# Reshaping a minibinder against a bacterial VWFA domain

A proline at the head of the target's last helix was the landmark of this site, its ring surrounded by side chains from the binder's N-terminal end. The target was a VWFA domain-containing protein from Burkholderia sp. Bp9143, possibly just one domain of it, and the binder was an 81-residue miniprotein. All structures and changes in binding described here were predicted, not measured.

Target sequence: MAMTIALSRLDFRDEARRLLIVLTDGEAGDPEMLASAYAYAKSADIEVVTIFIGDSTRGVHQTRAAMKSGGYAEQMSVVKSPDELPRCVIEAVRRSI

Starting binder: SFSKKEKREAKKLFKKLLPYLPGIIAYFLKEKGLLKKADLFVPVLKAIKLDGKVEFKGFSIKDHLKKHPKVMTKEEIEKLI

The two are predicted to dock like this:
């Protein structure tokens, strides 16, 4: 899974803060691996900003459930149309910084 | 759920935004009085498709500030929204 690979690369970084920005449409394929990735990020003290693309209620719920494993469920930003994407990403990053 | 066309448009807008993210983050660090503590690495993971093609790109904010010591302005950021 791509998120696990990104987190393993971040674990080798020596910067004081490591922030992963995830852009997803909820079609990650394996919800258990996604939940494990968020839990790993929390245990490694890696900050995660999650941007969900789309208005799928099922996709949002499944992604938010996986994020709960790392305590990130309240920090998802949902982009409901493509035109909102720049603002949503910028605002999500501002909240994290 | 986004159509295939909408997903392509979102990906295009994100690629346009991506080069500005280090400058945007530097602006927010300055706004919060954290610029001297900009020891931050930011990879970006995109997973917009079922086939899971992944674009991984990371940037060091400290290195960005060495190359671009003048921080983006609020006005420059507003043009991206």

The binder's first helix ran along the target from that proline, Pro82, to Ile97. Its first strand paired with the target's backbone from Arg17 to Leu23. Each design was made from the best sequence so far, called the template, and compared with it.

## L13K+A47Q

With L13K+A47Q, predicted binding came out stronger than for the starting binder. Like the leucine before it, binder Lys13 rested on target Pro82, but it also formed a salt bridge with neighbouring Asp83. On the binder's strand, Gln47 kept alanine's backbone pairing with target Leu23, added hydrogen bonds to Thr24, Asp25 and Ala28, and touched target Leu34. Either replacement could have supplied the gain, and both entered the template.

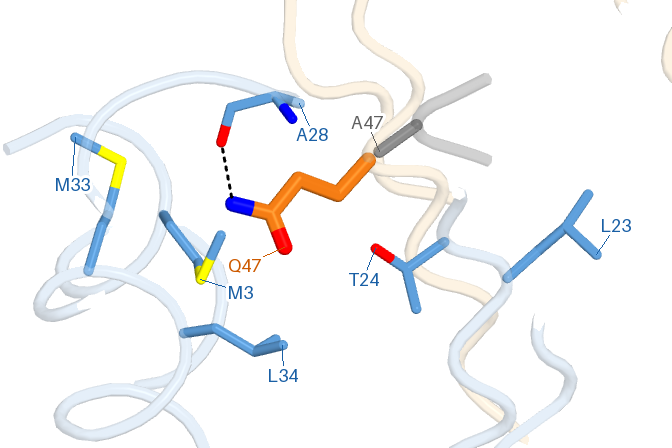
A47Q is shown with the old side chain in gray, the new one in orange, and target residues including Leu23, Thr24, Ala28 and Leu34 in blue. Dashes in these pictures mark polar contacts in a single prediction; some don't hold up in repeat predictions, and the text doesn't count them.

## K7R+F14K

Swapping in K7R+F14K left an about equally good binder in the prediction, so the template stayed. Binder Lys7 had formed salt bridges with target Asp25 and Glu27, whereas arginine found no lasting partner. At binder position 14, lysine kept phenylalanine's contact with target Leu23 but lost Leu85. The contacts did not explain why these losses cost so little.

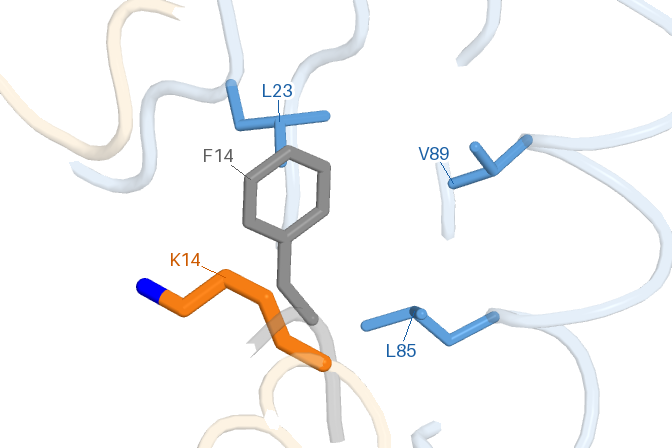
F14K is shown beside target Leu23, Leu85 and Val89.

## Q47Y+I77L

Against the target, Q47Y+I77L made for essentially unchanged predicted binding, and neither was kept. Binder Tyr47 only grazed target Leu23, giving up glutamine's hydrogen bonds, which suggested that those bonds were dispensable. In the binder's third helix, Leu77 covered target Ile90 as isoleucine had.

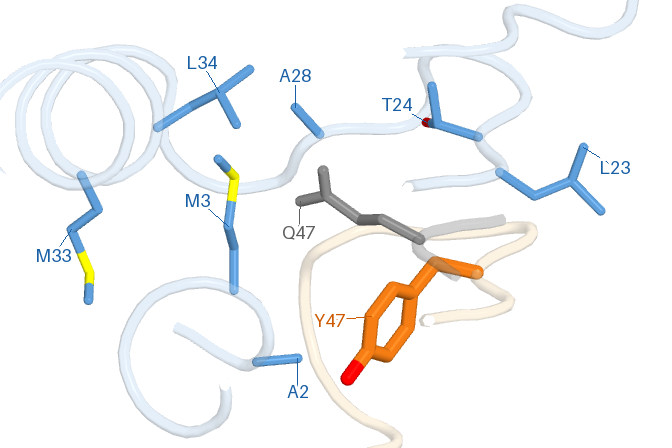
Q47Y is shown among target residues including Leu23, Thr24 and Ala28.

## A10G+I81M

After A10G+I81M, the binder was expected to bind much as before, and the template stood. Losing the methyl group of binder Ala10 removed its packing against target Ile53 and Pro82. At the binder's C-terminus, the longer Met81 reached beyond target Arg87 to Ile90 and Glu91. The effects may have cancelled, or both may have been small.

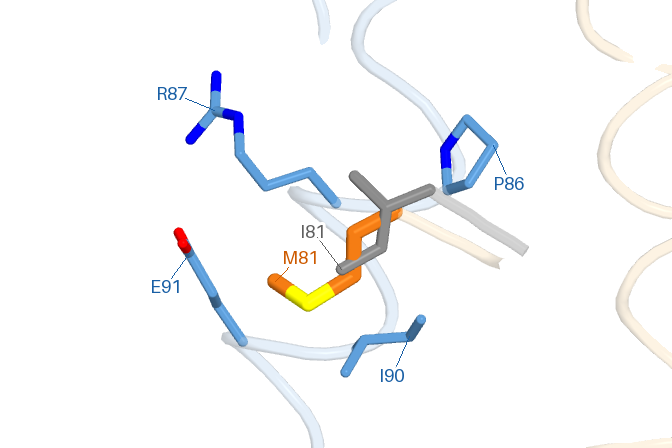
I81M is shown near target Pro86, Arg87, Ile90 and Glu91.

## L40F+P43E

Tighter binding was computed for L40F+P43E. Binder Phe40 stayed against target Arg17 and exchanged Arg18 for the hydrophobic Leu19 and Ile97. Binder Glu43 retained proline's contacts with target Leu10, Leu20 and Ile21, adding a salt bridge to Arg9 and a backbone hydrogen bond to Leu19. Proline has no amide hydrogen to donate, so replacing it plausibly improved the strand pairing, although neither replacement was tested alone. Both joined the template.

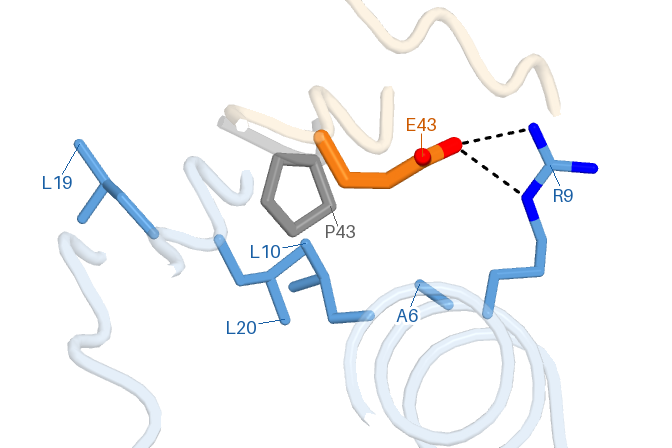
P43E is shown with target Ala6, Arg9, Leu10, Leu19 and Leu20.

## I24V+Q47E

With I24V+Q47E, modelled binding came out about equal to that of the template, which was retained. The smaller binder Val24 still reached target Ile90. Binder Glu47 preserved glutamine's contact with target Ala28 and its bonds to Leu23 and Asp25, which ran through the backbone and so did not need the side-chain amide.

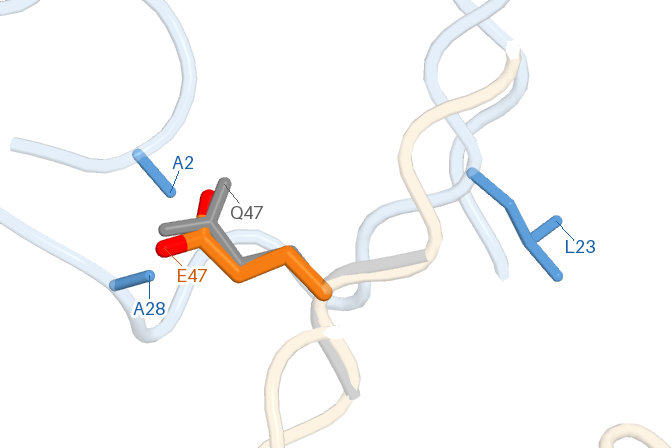
Q47E is shown beside target Ala2, Leu23 and Ala28.

## E6M+I81E

Swapping in E6M+I81E left predicted affinity about where it had been, and neither was adopted. Binder Met6 lay on target Pro82 as glutamate had. Binder Glu81 took over isoleucine's contact with target Arg87, but the opposite charges formed no salt bridge.

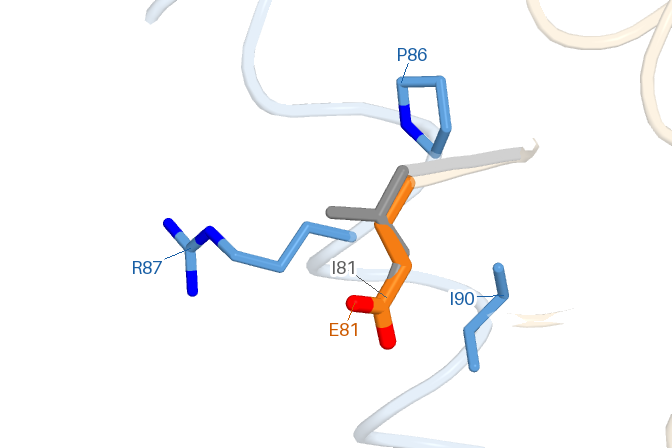
I81E is shown near target Pro86, Arg87 and Ile90.

## E9L+I48L

E9L+I48L made for a practically unchanged binder in the model, leaving the template in place. Binder Leu9 kept glutamate's contact with target Pro82. In the loop after the binder's strand, Leu48 stayed on target Leu23 but traded Ile53 for Thr24 and Asp25, apparently rearranging the packing without improving it.

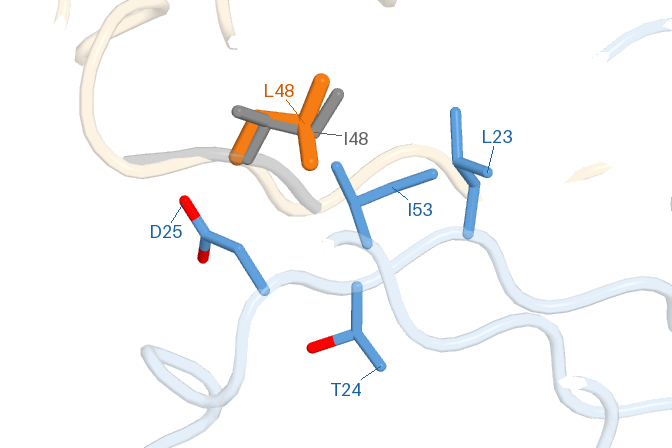
I48L is shown with target Leu23, Thr24, Asp25 and Ile53.

## F40L+K46I

After F40L+K46I, the binder was predicted to bind tighter, and this design became the template. Binder position 40 returned to leucine, keeping target Arg17 but releasing Leu19 and Ile97. Binder Ile46 only brushed target Leu23, against which lysine had packed. These thinner contacts did not explain the gain. Isoleucine's β-branched side chain favors strands and may have steadied this one, but that remained an inference from a paired change.

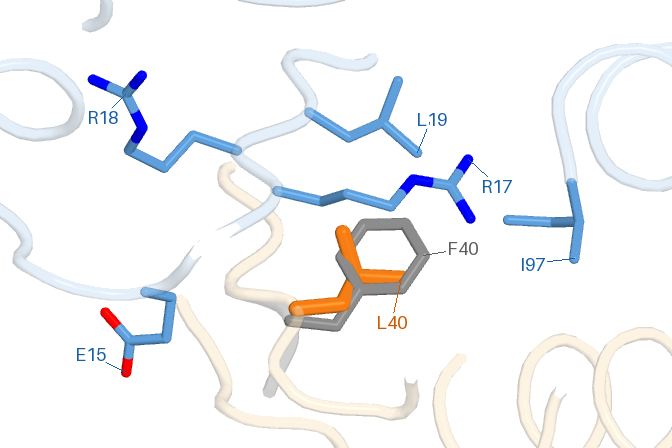
F40L is shown among target residues including Arg17, Leu19 and Ile97.

## Q47K+I48V

Computed binding was virtually unaltered by Q47K+I48V, and the pair was dropped. Binder Lys47 lost glutamine's contact with target Ala28 but paired with the backbone of Asp25 as well as Leu23. The shorter binder Val48 let go of target Asp25 while keeping its hydrophobic partners, Leu23 and Ile53.

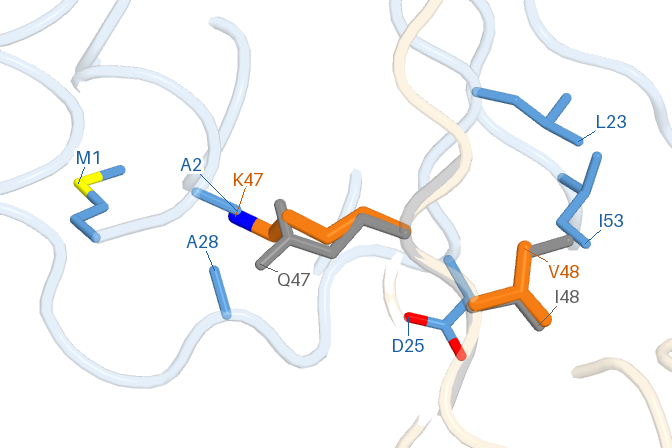
Q47K+I48V is shown with target residues including Leu23, Asp25, Ala28 and Ile53.

## L45R+Q47D

With L45R+Q47D, predicted binding came out weaker than for the template, which was kept. Binder Leu45 had nestled among target Ala2, Met3 and Val22. Arginine held the strand pairing and hydrogen-bonded to the backbone of Ala2, but lost Met3 and Val22. Binder Asp47 no longer reached target Ala28. Since position 47 had accepted very different residues, placing a charge in the hydrophobic patch around position 45 seemed the likelier cause.

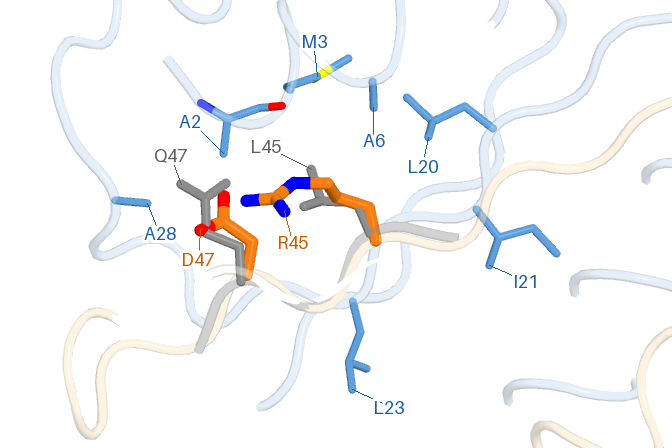
L45R+Q47D is shown with target residues including Ala2, Met3, Leu23 and Ala28.

## F28Q+F56Y

Swapping in F28Q+F56Y left a binder predicted to be about as good, so the template did not change. Binder Phe28 had spread over target Ile90, Val93, Arg94 and Ile97. Glutamine still touched Arg94 and Ile97, and its hydrogen bond to the backbone of Ile90 perhaps offset the lost packing. Binder Tyr56 preserved the ring's contacts on the target's first helix and added a hydrogen bond to the backbone of Ala2.

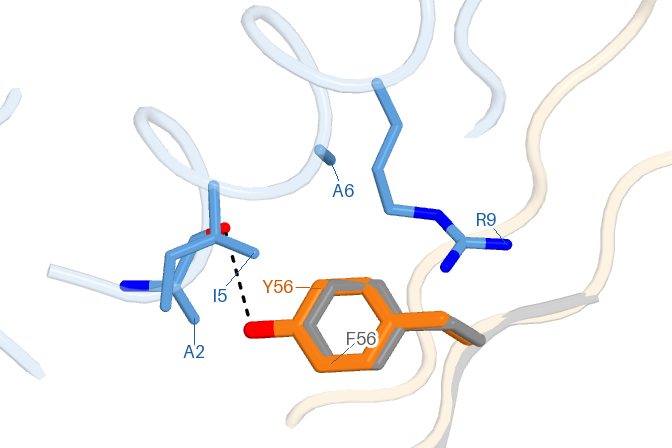
F56Y is shown against target Ala2, Ile5, Ala6 and Arg9.

## A10P+E43H

Against the target, A10P+E43H made for a far worse binder in the prediction, and it was discarded. Binder His43 retained glutamate's packing and backbone bonds but lost the salt bridge to target Arg9. Binder Pro10 touched target Pro82, whereas alanine had touched Ile53. The whole binder shifted, its Ser1 leaving target Asp55 and its Phe2 leaving target Ile53 and Gly54. Proline may have distorted the first helix, but that effect could not be separated from the missing charge pair.

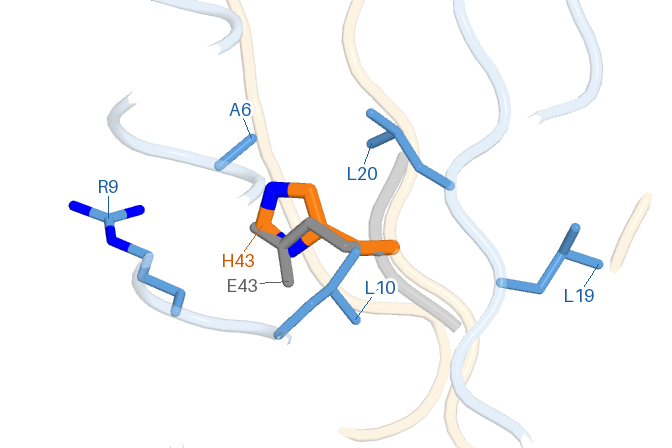
E43H is shown with target Ala6, Arg9, Leu10, Leu19 and Leu20.

## F14M+L34K

After F14M+L34K, the binder was expected to bind about as before, and neither was carried forward. Binder Met14, flexible and hydrophobic, covered target Leu23, Leu85 and Val89 as phenylalanine had. Binder Leu34 had scarcely reached target Ile97; lysine hydrogen-bonded to that residue's backbone, without evident benefit.

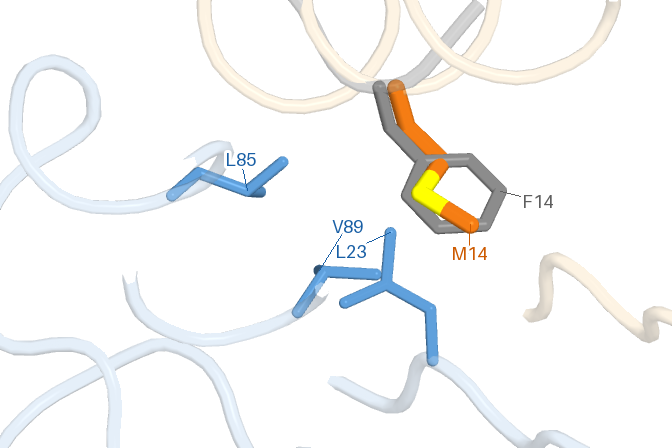
F14M is shown beside target Leu23, Leu85 and Val89.

## F14M+V54H

For F14M+V54H, computed binding was essentially unaltered, and the template remained. Binder Met14 again reproduced phenylalanine's contacts. In a binder loop, His54 leaned on target Ala2 as valine had, suggesting that this contact demanded little of the side chain.

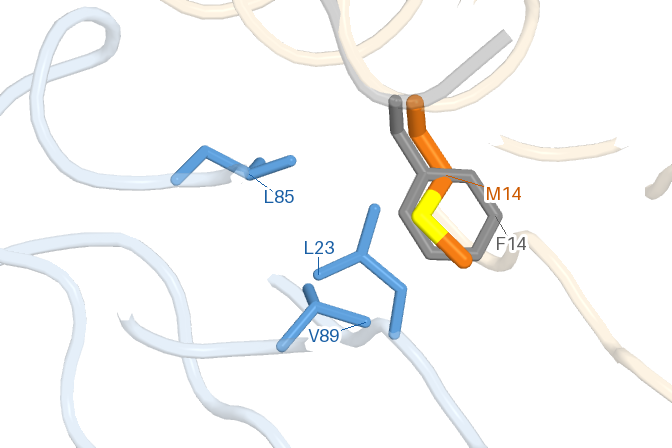
F14M is shown with target Leu23, Leu85 and Val89.

## F14M+L45W

With F14M+L45W, modelled binding came out weaker than for the template, and the design was set aside. Binder Met14 made the same contacts as in the designs that had tolerated it, which pointed to position 45. Binder Trp45 kept leucine's partners and added target Ala6, but binder Phe56 lost target Ala2 and Ala6. The bulky indole probably crowded its neighbour off that part of the helix.

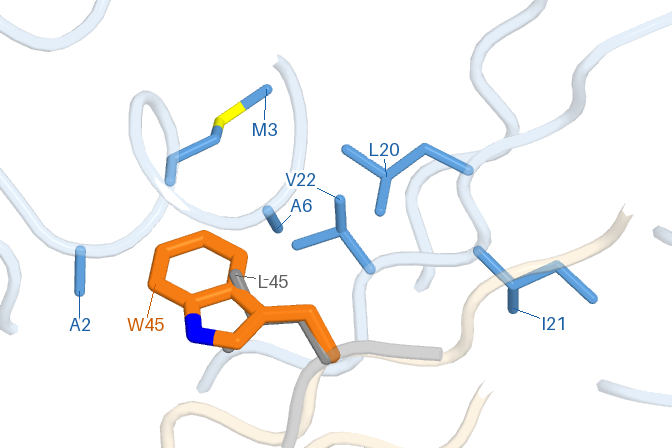
L45W is shown among target residues including Ala2, Met3, Ala6 and Val22.

## Q47N+K49E

Swapping in Q47N+K49E left predicted binding much the same, and the template stayed. The shorter binder Asn47 kept its backbone bond to target Leu23 but lost Ala28. Binder Glu49, like lysine, bonded through its backbone to target Asp25 and touched Glu27. The charge reversal was tolerated even though binder Lys7 lost its salt bridge to target Glu27.

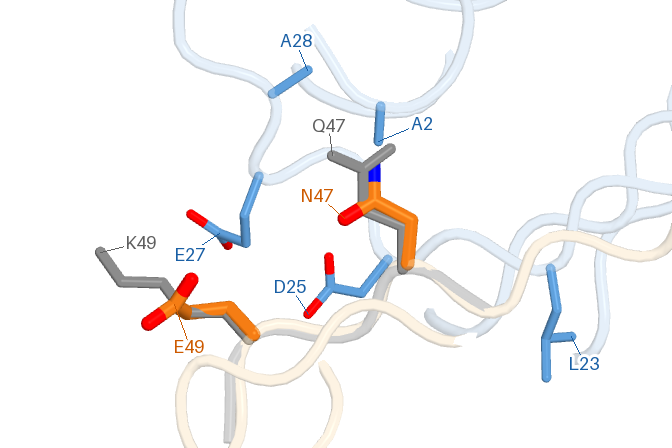
Q47N+K49E is shown with target residues including Leu23, Asp25, Glu27 and Ala28.

## F41Y+I48L

F41Y+I48L made for no clear change in predicted binding, and neither was kept. Binder Tyr41 lay against target Leu10, Arg13 and Glu15 as phenylalanine had, its hydroxyl finding no new partner on the target. Binder Leu48 retained isoleucine's contacts and added target Thr24.

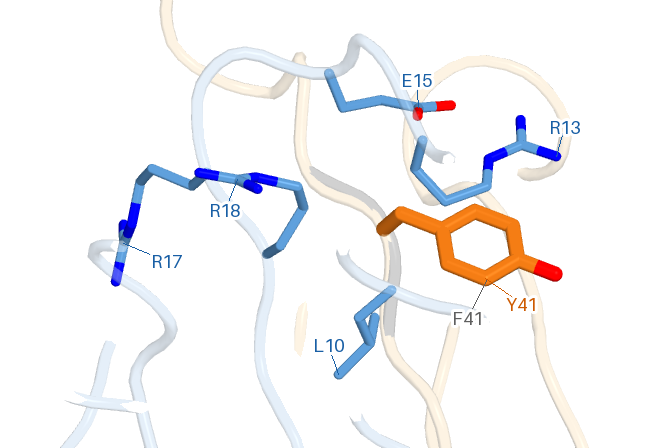
F41Y is shown among target residues including Leu10, Arg13 and Glu15.

## The final design

The best design overall was the template produced by F40L+K46I. It differed from the start by L13K+P43E+K46I+A47Q and was predicted to bind far better, with a confidently modelled interface.

Final binder: SFSKKEKREAKKKFKKLLPYLPGIIAYFLKEKGLLKKADLFVEVLIQIKLDGKVEFKGFSIKDHLKKHPKVMTKEEIEKLI

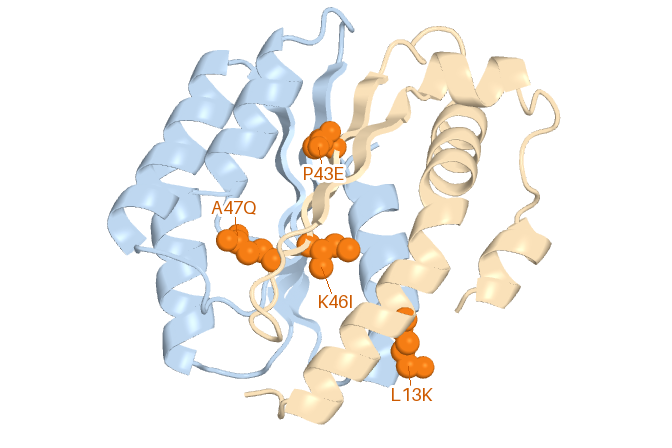
The final complex is shown with the target in pale blue, the binder in pale orange, and the side chains that differ from the start as orange spheres.

## What the target wanted from a binder

The predictions favored a binder strand paired with the target's backbone from Arg17 to Leu23. The best version carried glutamate at position 43, offering a backbone amide to target Leu19 and a negative charge to Arg9, along with isoleucine at 46 and glutamine at 47. Each arrived with another replacement, so individual credit remained uncertain, and position 47 accepted many alternatives. Binder position 45 was best served by leucine, a medium-sized hydrophobic residue, while either aromatic ring tried suited position 41.

On the binder's first helix, the favored design placed Lys13 beside target Asp83 and hydrophobic residues at 14, 17, 24, 25 and 28 along the target's last helix. Positions 14 and 28 nevertheless tolerated polar replacements, and 17 and 25 were never varied.

The predictions argued against a charged or very bulky residue at binder position 45, and most strongly against combining a proline in the first helix with loss of the glutamate at 43.